User: How can a small helical binder cover exposed hydrophobic side chains while also satisfying the backbone groups and charges among them? That is the problem posed by this site on a DUF4406 domain-containing protein from Flavobacterium.

Target: MSIKKIYIAGKVTGLPPQEVKDKFSTAQATIEKLGFEAVNPIEVVKDFDIPWDVAMRKCIKALADCDAILVLDDWNDSKVAKIEIRLAIVLELEIFYNKPDFMPVVDPNNKHYFII

Starting 94-residue minibinder: SLQAYLENSILSVFSMVLEADGDFAIELIGYLERRGVSPAHLVRVTEHAIANVEAADGDDPASQEAIRRLRRLLRRFRRAARREARRQARQGRQ

Predicted complex (target, then binder):
Amino acid sequence: MSIKKIYIAGKVTGLPPQEVKDKFSTAQATIEKLGFEAVNPIEVVKDFDIPWDVAMRKCIKALADCDAILVLDDWNDSKVAKIEIRLAIVLELEIFYNKPDFMPVVDPNNKHYFII
Amino acid sequence: SLQAYLENSILSVFSMVLEADGDFAIELIGYLERRGVSPAHLVRVTEHAIANVEAADGDDPASQEAIRRLRRLLRRFRRAARREARRQARQGRQ
Repeated sequence: MSIKKIYIAGKVTGLPPQEVKDKFSTAQATIEKLGFEAVNPIEVVKDFDIPWDVAMRKCIKALADCDAILVLDDWNDSKVAKIEIRLAIVLELEIFYNKPDFMPVVDPNNKHYFII
Repeated sequence: SLQAYLENSILSVFSMVLEADGDFAIELIGYLERRGVSPAHLVRVTEHAIANVEAADGDDPASQEAIRRLRRLLRRFRRAARREARRQARQGRQ
């Protein structure tokens, strides 16, 4: 099964709105540059004055149509991102982690998957 | 690189385990197991998860319960890794 659509998960609550928009737009641009369709929850919801449960339903529906989730590096501080990652686990989506400074160790035979 | 991460879901999840709290680490390790990660690699990632939880919040009751669950997983994965190593040694002898 090939990957076509990638959902972006990361922290929204507690951050300045423009910073959130820029962060998700940057991730979207990266996904699209690599040839995939990005699903940006900021664009899915559009109006963040709506009730939380309504916004969450929209995001869950969008996530369910995806093949993968791209997890931003602030995921661990986000209750919503953790819910979305748990759903991705249950749905057996591909899970990708976007951490620019992380350099995992992988031997030439691809037998080692972690650092340290 | 970011490209390597987007092409290797298992590597991504390994790195997320290193940052996760105990309950979430257990869920991510379950994902790795279902994706067919070897028992030897599951041992290593589970050891790191225990160390991370202990370093961050080892005294917290929820963290202690998570560590107990992780230790149960670790024992299971160690047994599986030993069984696999013995099978491969017998089959690989020339």

Reply: It takes both matching shape and well-placed polar partners. Every gain, loss or lack of change described here, like every structure, is computed rather than measured. Mutations are always in the binder, and the residues they contact belong to the target.

User: What about Gln3Tyr, Glu27Gly, Leu28Trp and Tyr31Trp? Glu27 forms a salt bridge with Arg86, while Tyr31 meets Ile89 and Ile95 and hydrogen-bonds to the Leu93 backbone.

Reply: Predicted affinity decreases sharply, and no reliable pose emerges. Losing the bridge while adding bulk may be responsible.

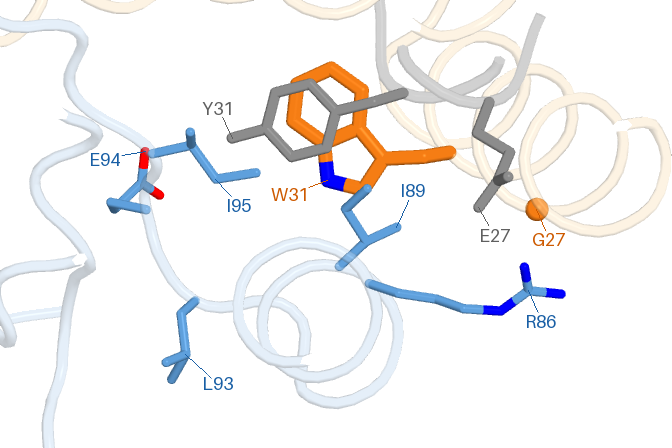
Tyr31Trp and Glu27Gly, old side chains gray and new orange, near target Arg86, Ile89 and Leu93 in blue. Here and below, any dashes link polar atoms that lie close in one sampled model; only those that persist from model to model count as bonds in the text.

User: And Ser9His, Tyr31Phe, His41Gln and His48Tyr? Ser9 hydrogen-bonds to Glu94 and Ile95, Tyr31 to Leu93, and His41 to Lys111; His48 touches Phe114.

Reply: This candidate is expected to hurt badly. Phe31 keeps its hydrophobic contacts, but all those hydrogen bonds vanish, a plausible cause.

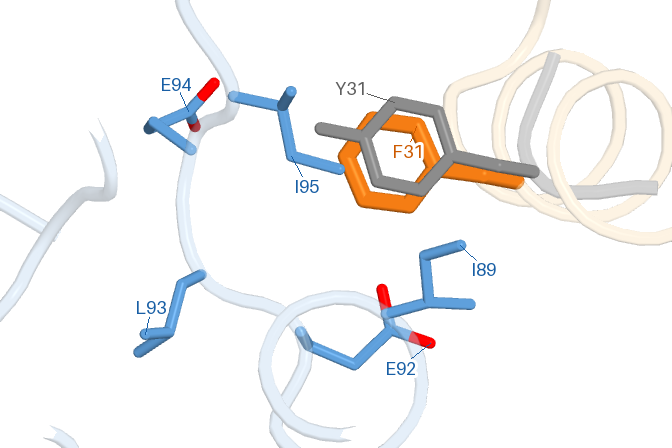
Tyr31Phe beside target Ile89, Leu93 and Ile95.

User: What of Glu7Arg, Ser9Met, Phe14Leu and Arg44Gly? Glu7 and Ser9 adjoin Phe96, while Phe14 and Arg44 rest against Phe114.

Reply: They are predicted to impair binding. The binder shifts, perhaps because Met9 lacks serine's hydrogen bonds and positions 14 and 44 lose contact.

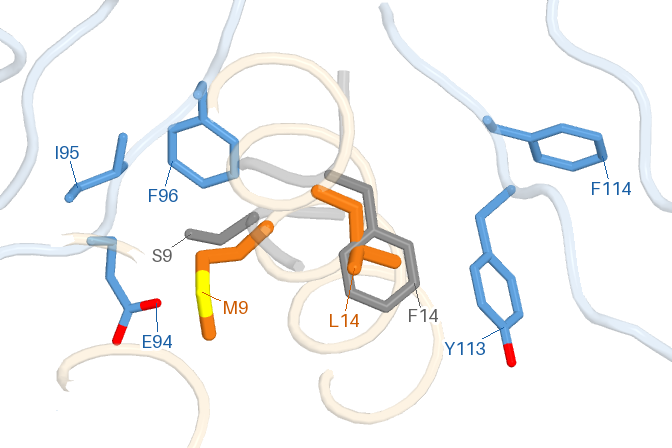
Ser9Met and Phe14Leu with target Glu94, Phe96 and Phe114.

User: His41Asp alone? The histidine bonds to the Lys111 backbone and lies against Tyr113 and Phe114.

Reply: Predicted affinity is essentially unchanged, so the start remains the current lead. Asp41 only grazes His112, suggesting that those contacts are dispensable.

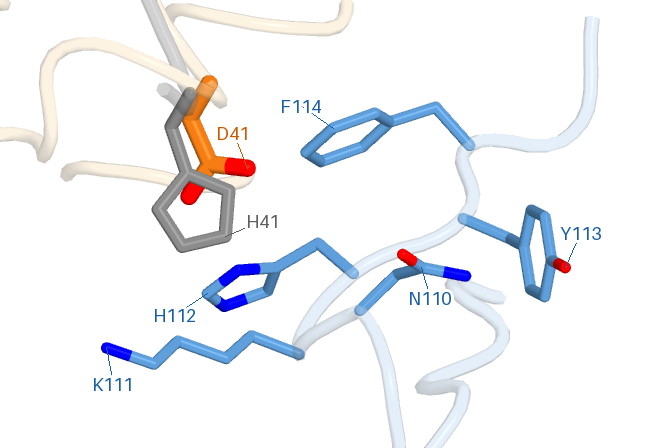
His41Asp near target Lys111, His112 and Tyr113.

User: How about Ser12Met, Phe24His, Leu28Trp and Tyr31Phe? Ser12 bonds to the Tyr97 backbone, and Phe24 nestles among Trp75, Lys82, Ile85 and Arg86.

Reply: Predicted affinity decreases steeply, leaving no dependable pose. Removing serine's hydroxyl and making position 24 more polar could both contribute.

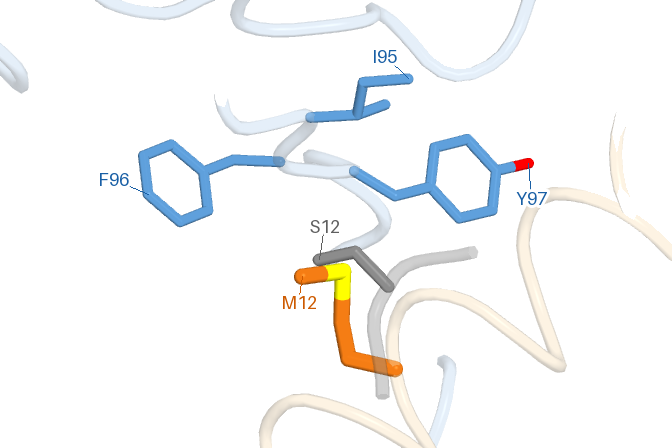
Ser12Met overlaid on the earlier pose, with target Phe96 and Tyr97.

User: Leu6Met, Asn8Gly, Leu11Phe and Ala20Tyr? Leu6 covers Phe96, Leu11 meets Pro104 and Val106, and the two loop residues make only glancing contact.

Reply: The set is expected to hurt. Tyr20 gains a hydrogen bond to Lys82, but binder positions 6 and 9 stop covering Phe96, which may outweigh it.

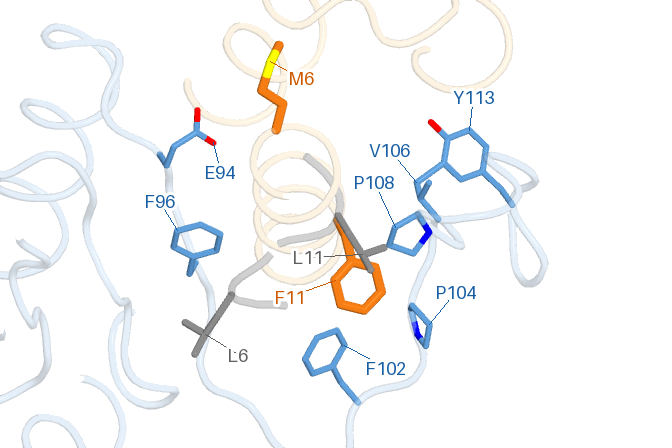
Leu11Phe and Leu6Met with target Phe96, Pro104 and Val106.

User: What about Tyr5Ile, Leu11Pro, Arg44Leu and His48Met? Tyr5 touches Phe102, Leu11 touches Pro104 and Val106, and the other two, in the fourth helix, meet Phe114.

Reply: Together they are predicted to improve binding, and this candidate becomes the current lead. Ile5 reaches Phe96, Tyr97, Asn98 and Phe102, Pro11 meets Phe102, and positions 44 and 48 disengage. Binder Arg34 also gains a salt bridge to Glu92. Broader coverage of the aromatic surface may explain the gain, though no single mutation can be credited.

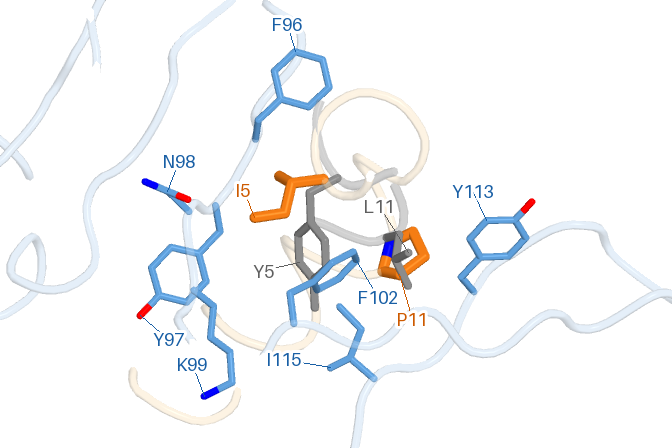
Tyr5Ile and Leu11Pro with target Phe96, Tyr97 and Phe102.

User: And Met16Phe? From the second helix, Met16 reaches Val71, Trp75, Ile85 and Tyr97.

Reply: Predicted affinity decreases greatly, with no convincing pose. A rigid ring probably fits this hydrophobic pocket poorly.

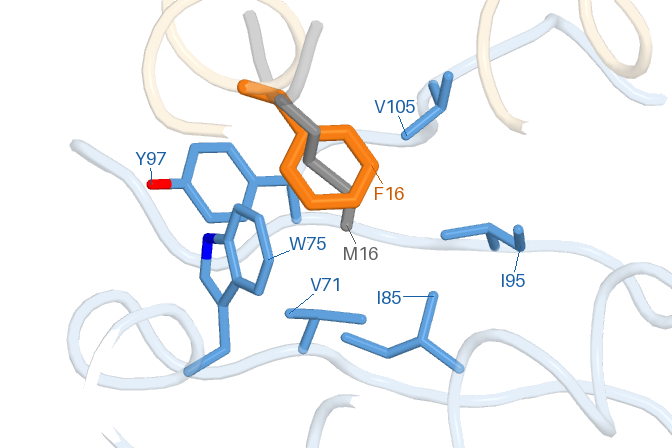
Met16Phe among target Val71, Trp75, Ile85 and Tyr97.

User: Pro11Ser, where proline leans on Phe102?

Reply: Predicted binding holds about steady, and proline stays. Ser11 keeps Phe102 and adds Pro104 and a hydrogen bond to the Val105 backbone, so extra contacts need not bring a gain.

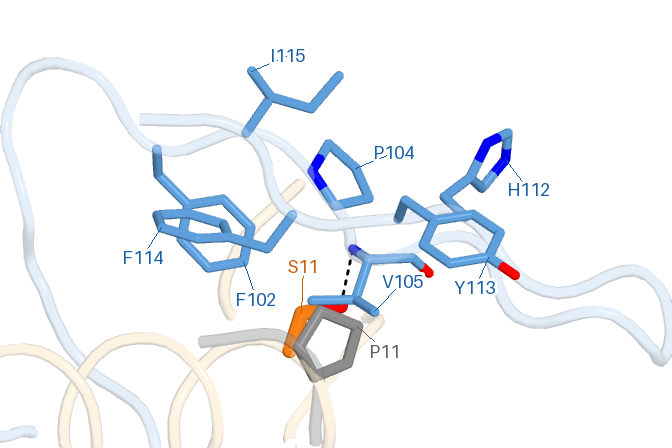
Pro11Ser beside target Phe102, Pro104 and Val105.

User: Ser12Thr? This serine touches Tyr97 and Phe102 and bonds to the Tyr97 backbone.

Reply: The expected effect is neutral, and serine is retained. Threonine preserves those interactions, presumably because it also carries a hydroxyl.

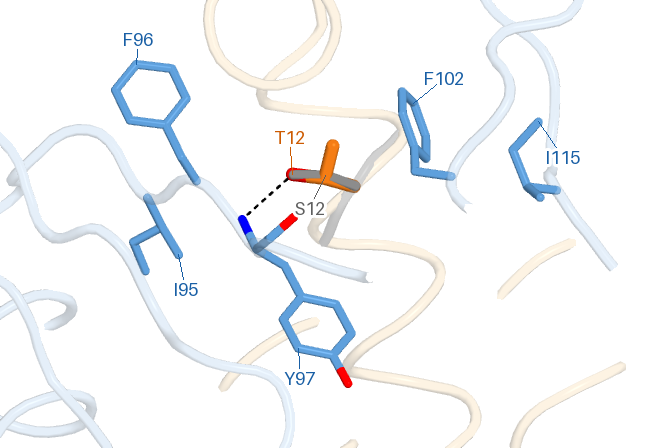
Ser12Thr beside target Tyr97 and Phe102.

User: What of Ala4Arg, Leu6Ile, Met16Gln and Glu27Lys? Leu6 contacts Phe36 and Phe96, Met16 fills the pocket, and Glu27 pairs with Arg86.

Reply: They are predicted to impair binding severely, and the pose is uncertain. Likely liabilities are a polar amide in the pocket and a positive charge facing Arg86.

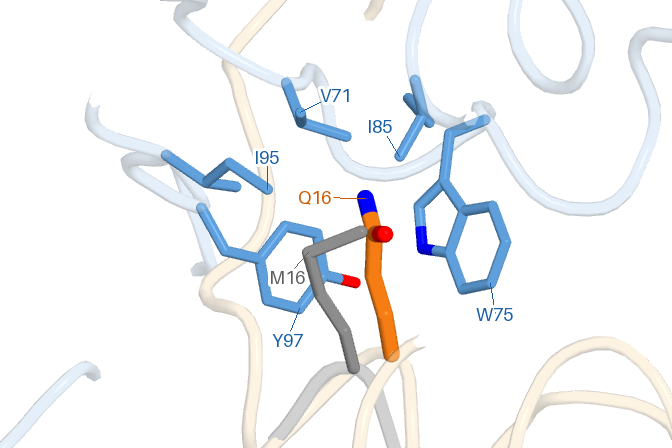
Met16Gln overlaid on the earlier pose, among target Val71, Trp75 and Tyr97.

User: Ser12Val, at that same Tyr97 backbone contact?

Reply: It is expected to hurt greatly, with no trustworthy pose. Valine resembles the tolerated threonine in shape but lacks its hydroxyl, which points to the hydrogen bond as the requirement.

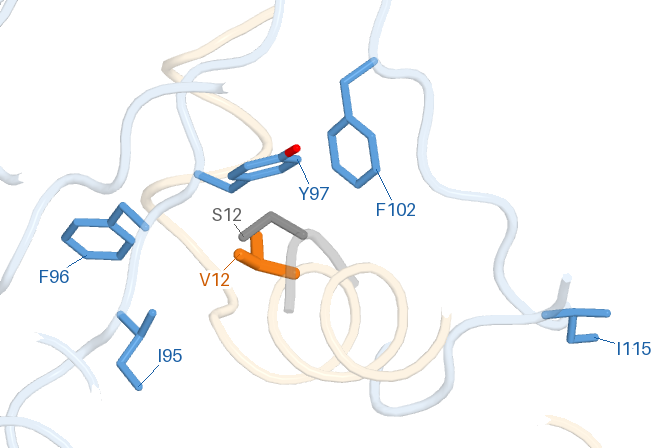
Ser12Val near target Phe96 and Tyr97.

User: Gln3Asn, Asn8Gly, Pro11Ala and Met16Phe? Gln3 touches Leu34, Asn8 and Pro11 touch Phe102, and Met16 occupies the pocket.

Reply: Predicted affinity decreases sharply. Phe16 does sit in the pocket here, but positions 3, 8 and 11 lose their partners. Accommodating the ring may disturb neighbouring contacts, although the other mutations confound this.

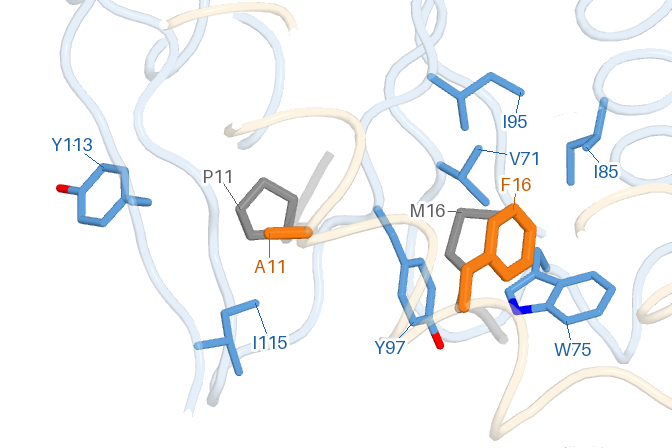
Met16Phe and Pro11Ala with target Trp75, Tyr97 and Tyr113.

User: How about Pro11Ile, Glu27Arg, Leu28Phe and Arg34Lys? Pro11 meets Phe102, Leu28 grazes Ile89, and Glu27 and Arg34 pair with Arg86 and Glu92 respectively.

Reply: This candidate is expected to hurt badly and cannot be placed reliably. Repulsion between binder Arg27 and target Arg86 is one possible cause.

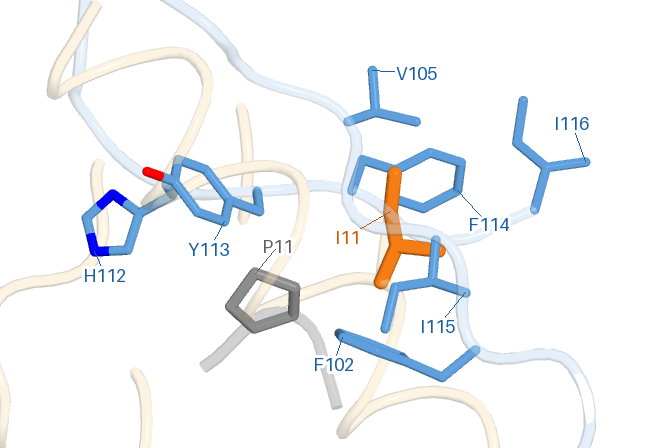
Pro11Ile overlaid on the earlier pose, near target Phe102 and Tyr113.

User: Met16Ile, in the pocket formed by Val71, Trp75, Ile85 and Tyr97?

Reply: Predicted affinity increases, and Ile16 joins the current lead. It keeps all those partners except Ile85, while binder Leu28 settles against Ile89. A compact, less flexible hydrophobic side chain may let the helices seat better.

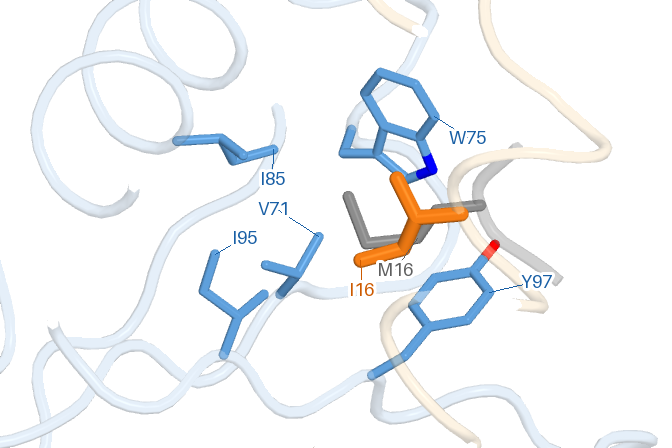
Met16Ile among target Val71, Trp75 and Tyr97.

User: Glu27Leu, where glutamate both lies along Arg86 and pairs with its charge?

Reply: That is predicted to impair binding. Leucine still touches Arg86 but cannot form the salt bridge, suggesting that the charge matters.

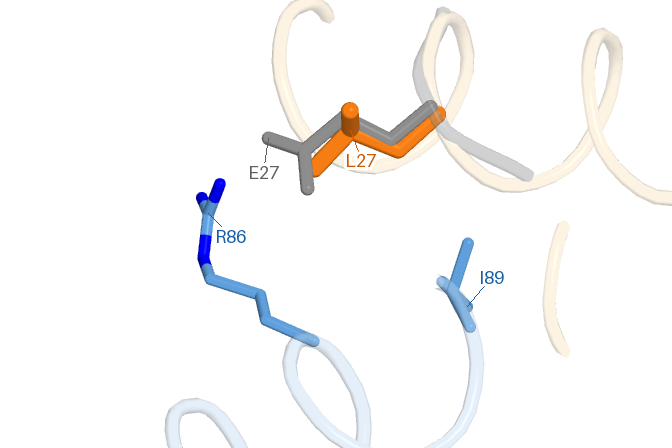
Glu27Leu beside target Arg86 and Ile89.

User: And Ile5Val, Leu6Phe, Ile16Val and Val45Met? Ile5 and Leu6 share Phe96, Ile16 holds the pocket, and Val45 has no lasting contact.

Reply: Predicted affinity decreases greatly, without a reliable pose. The valines may leave gaps, while Phe6 may crowd its site.

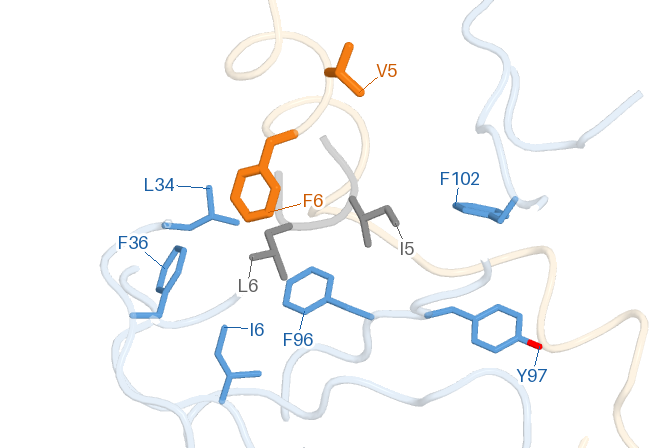
Leu6Phe and Ile5Val overlaid on the earlier pose, near target Phe36, Phe96 and Phe102.

User: Which design comes out best, and what does this target want?

Reply: The best carries Tyr5Ile, Leu11Pro, Met16Ile, Arg44Leu and His48Met. Its interface is modelled with confidence, and its predicted binding is far better than the starting design's.

Final sequence: SLQAILENSIPSVFSIVLEADGDFAIELIGYLERRGVSPAHLVLVTEMAIANVEAADGDDPASQEAIRRLRRLLRRFRRAARREARRQARQGRQ

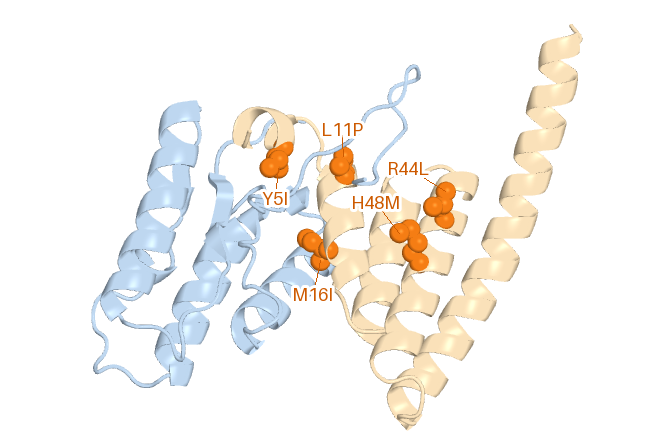
The final complex, with the target pale blue, the binder pale orange and mutated side chains as orange spheres.

The predictions favor a compact aliphatic residue at binder position 16, with isoleucine the best tried, a small hydroxyl-bearing residue at 12 for the Tyr97 backbone, and glutamate at 27 opposite Arg86. Single mutations support each of these.

Less directly, they favor binder Ile5 and Leu6 over Phe96, Phe24 against Trp75, and hydrogen bonds from Ser9 and Tyr31 to the target stretch from Leu93 to Ile95. Binder position 11 accepts proline or serine, and 41 tolerates aspartate. Avoid phenylalanine, and probably polar groups, at 16, as well as removing the hydroxyl at 12 or the negative charge at 27.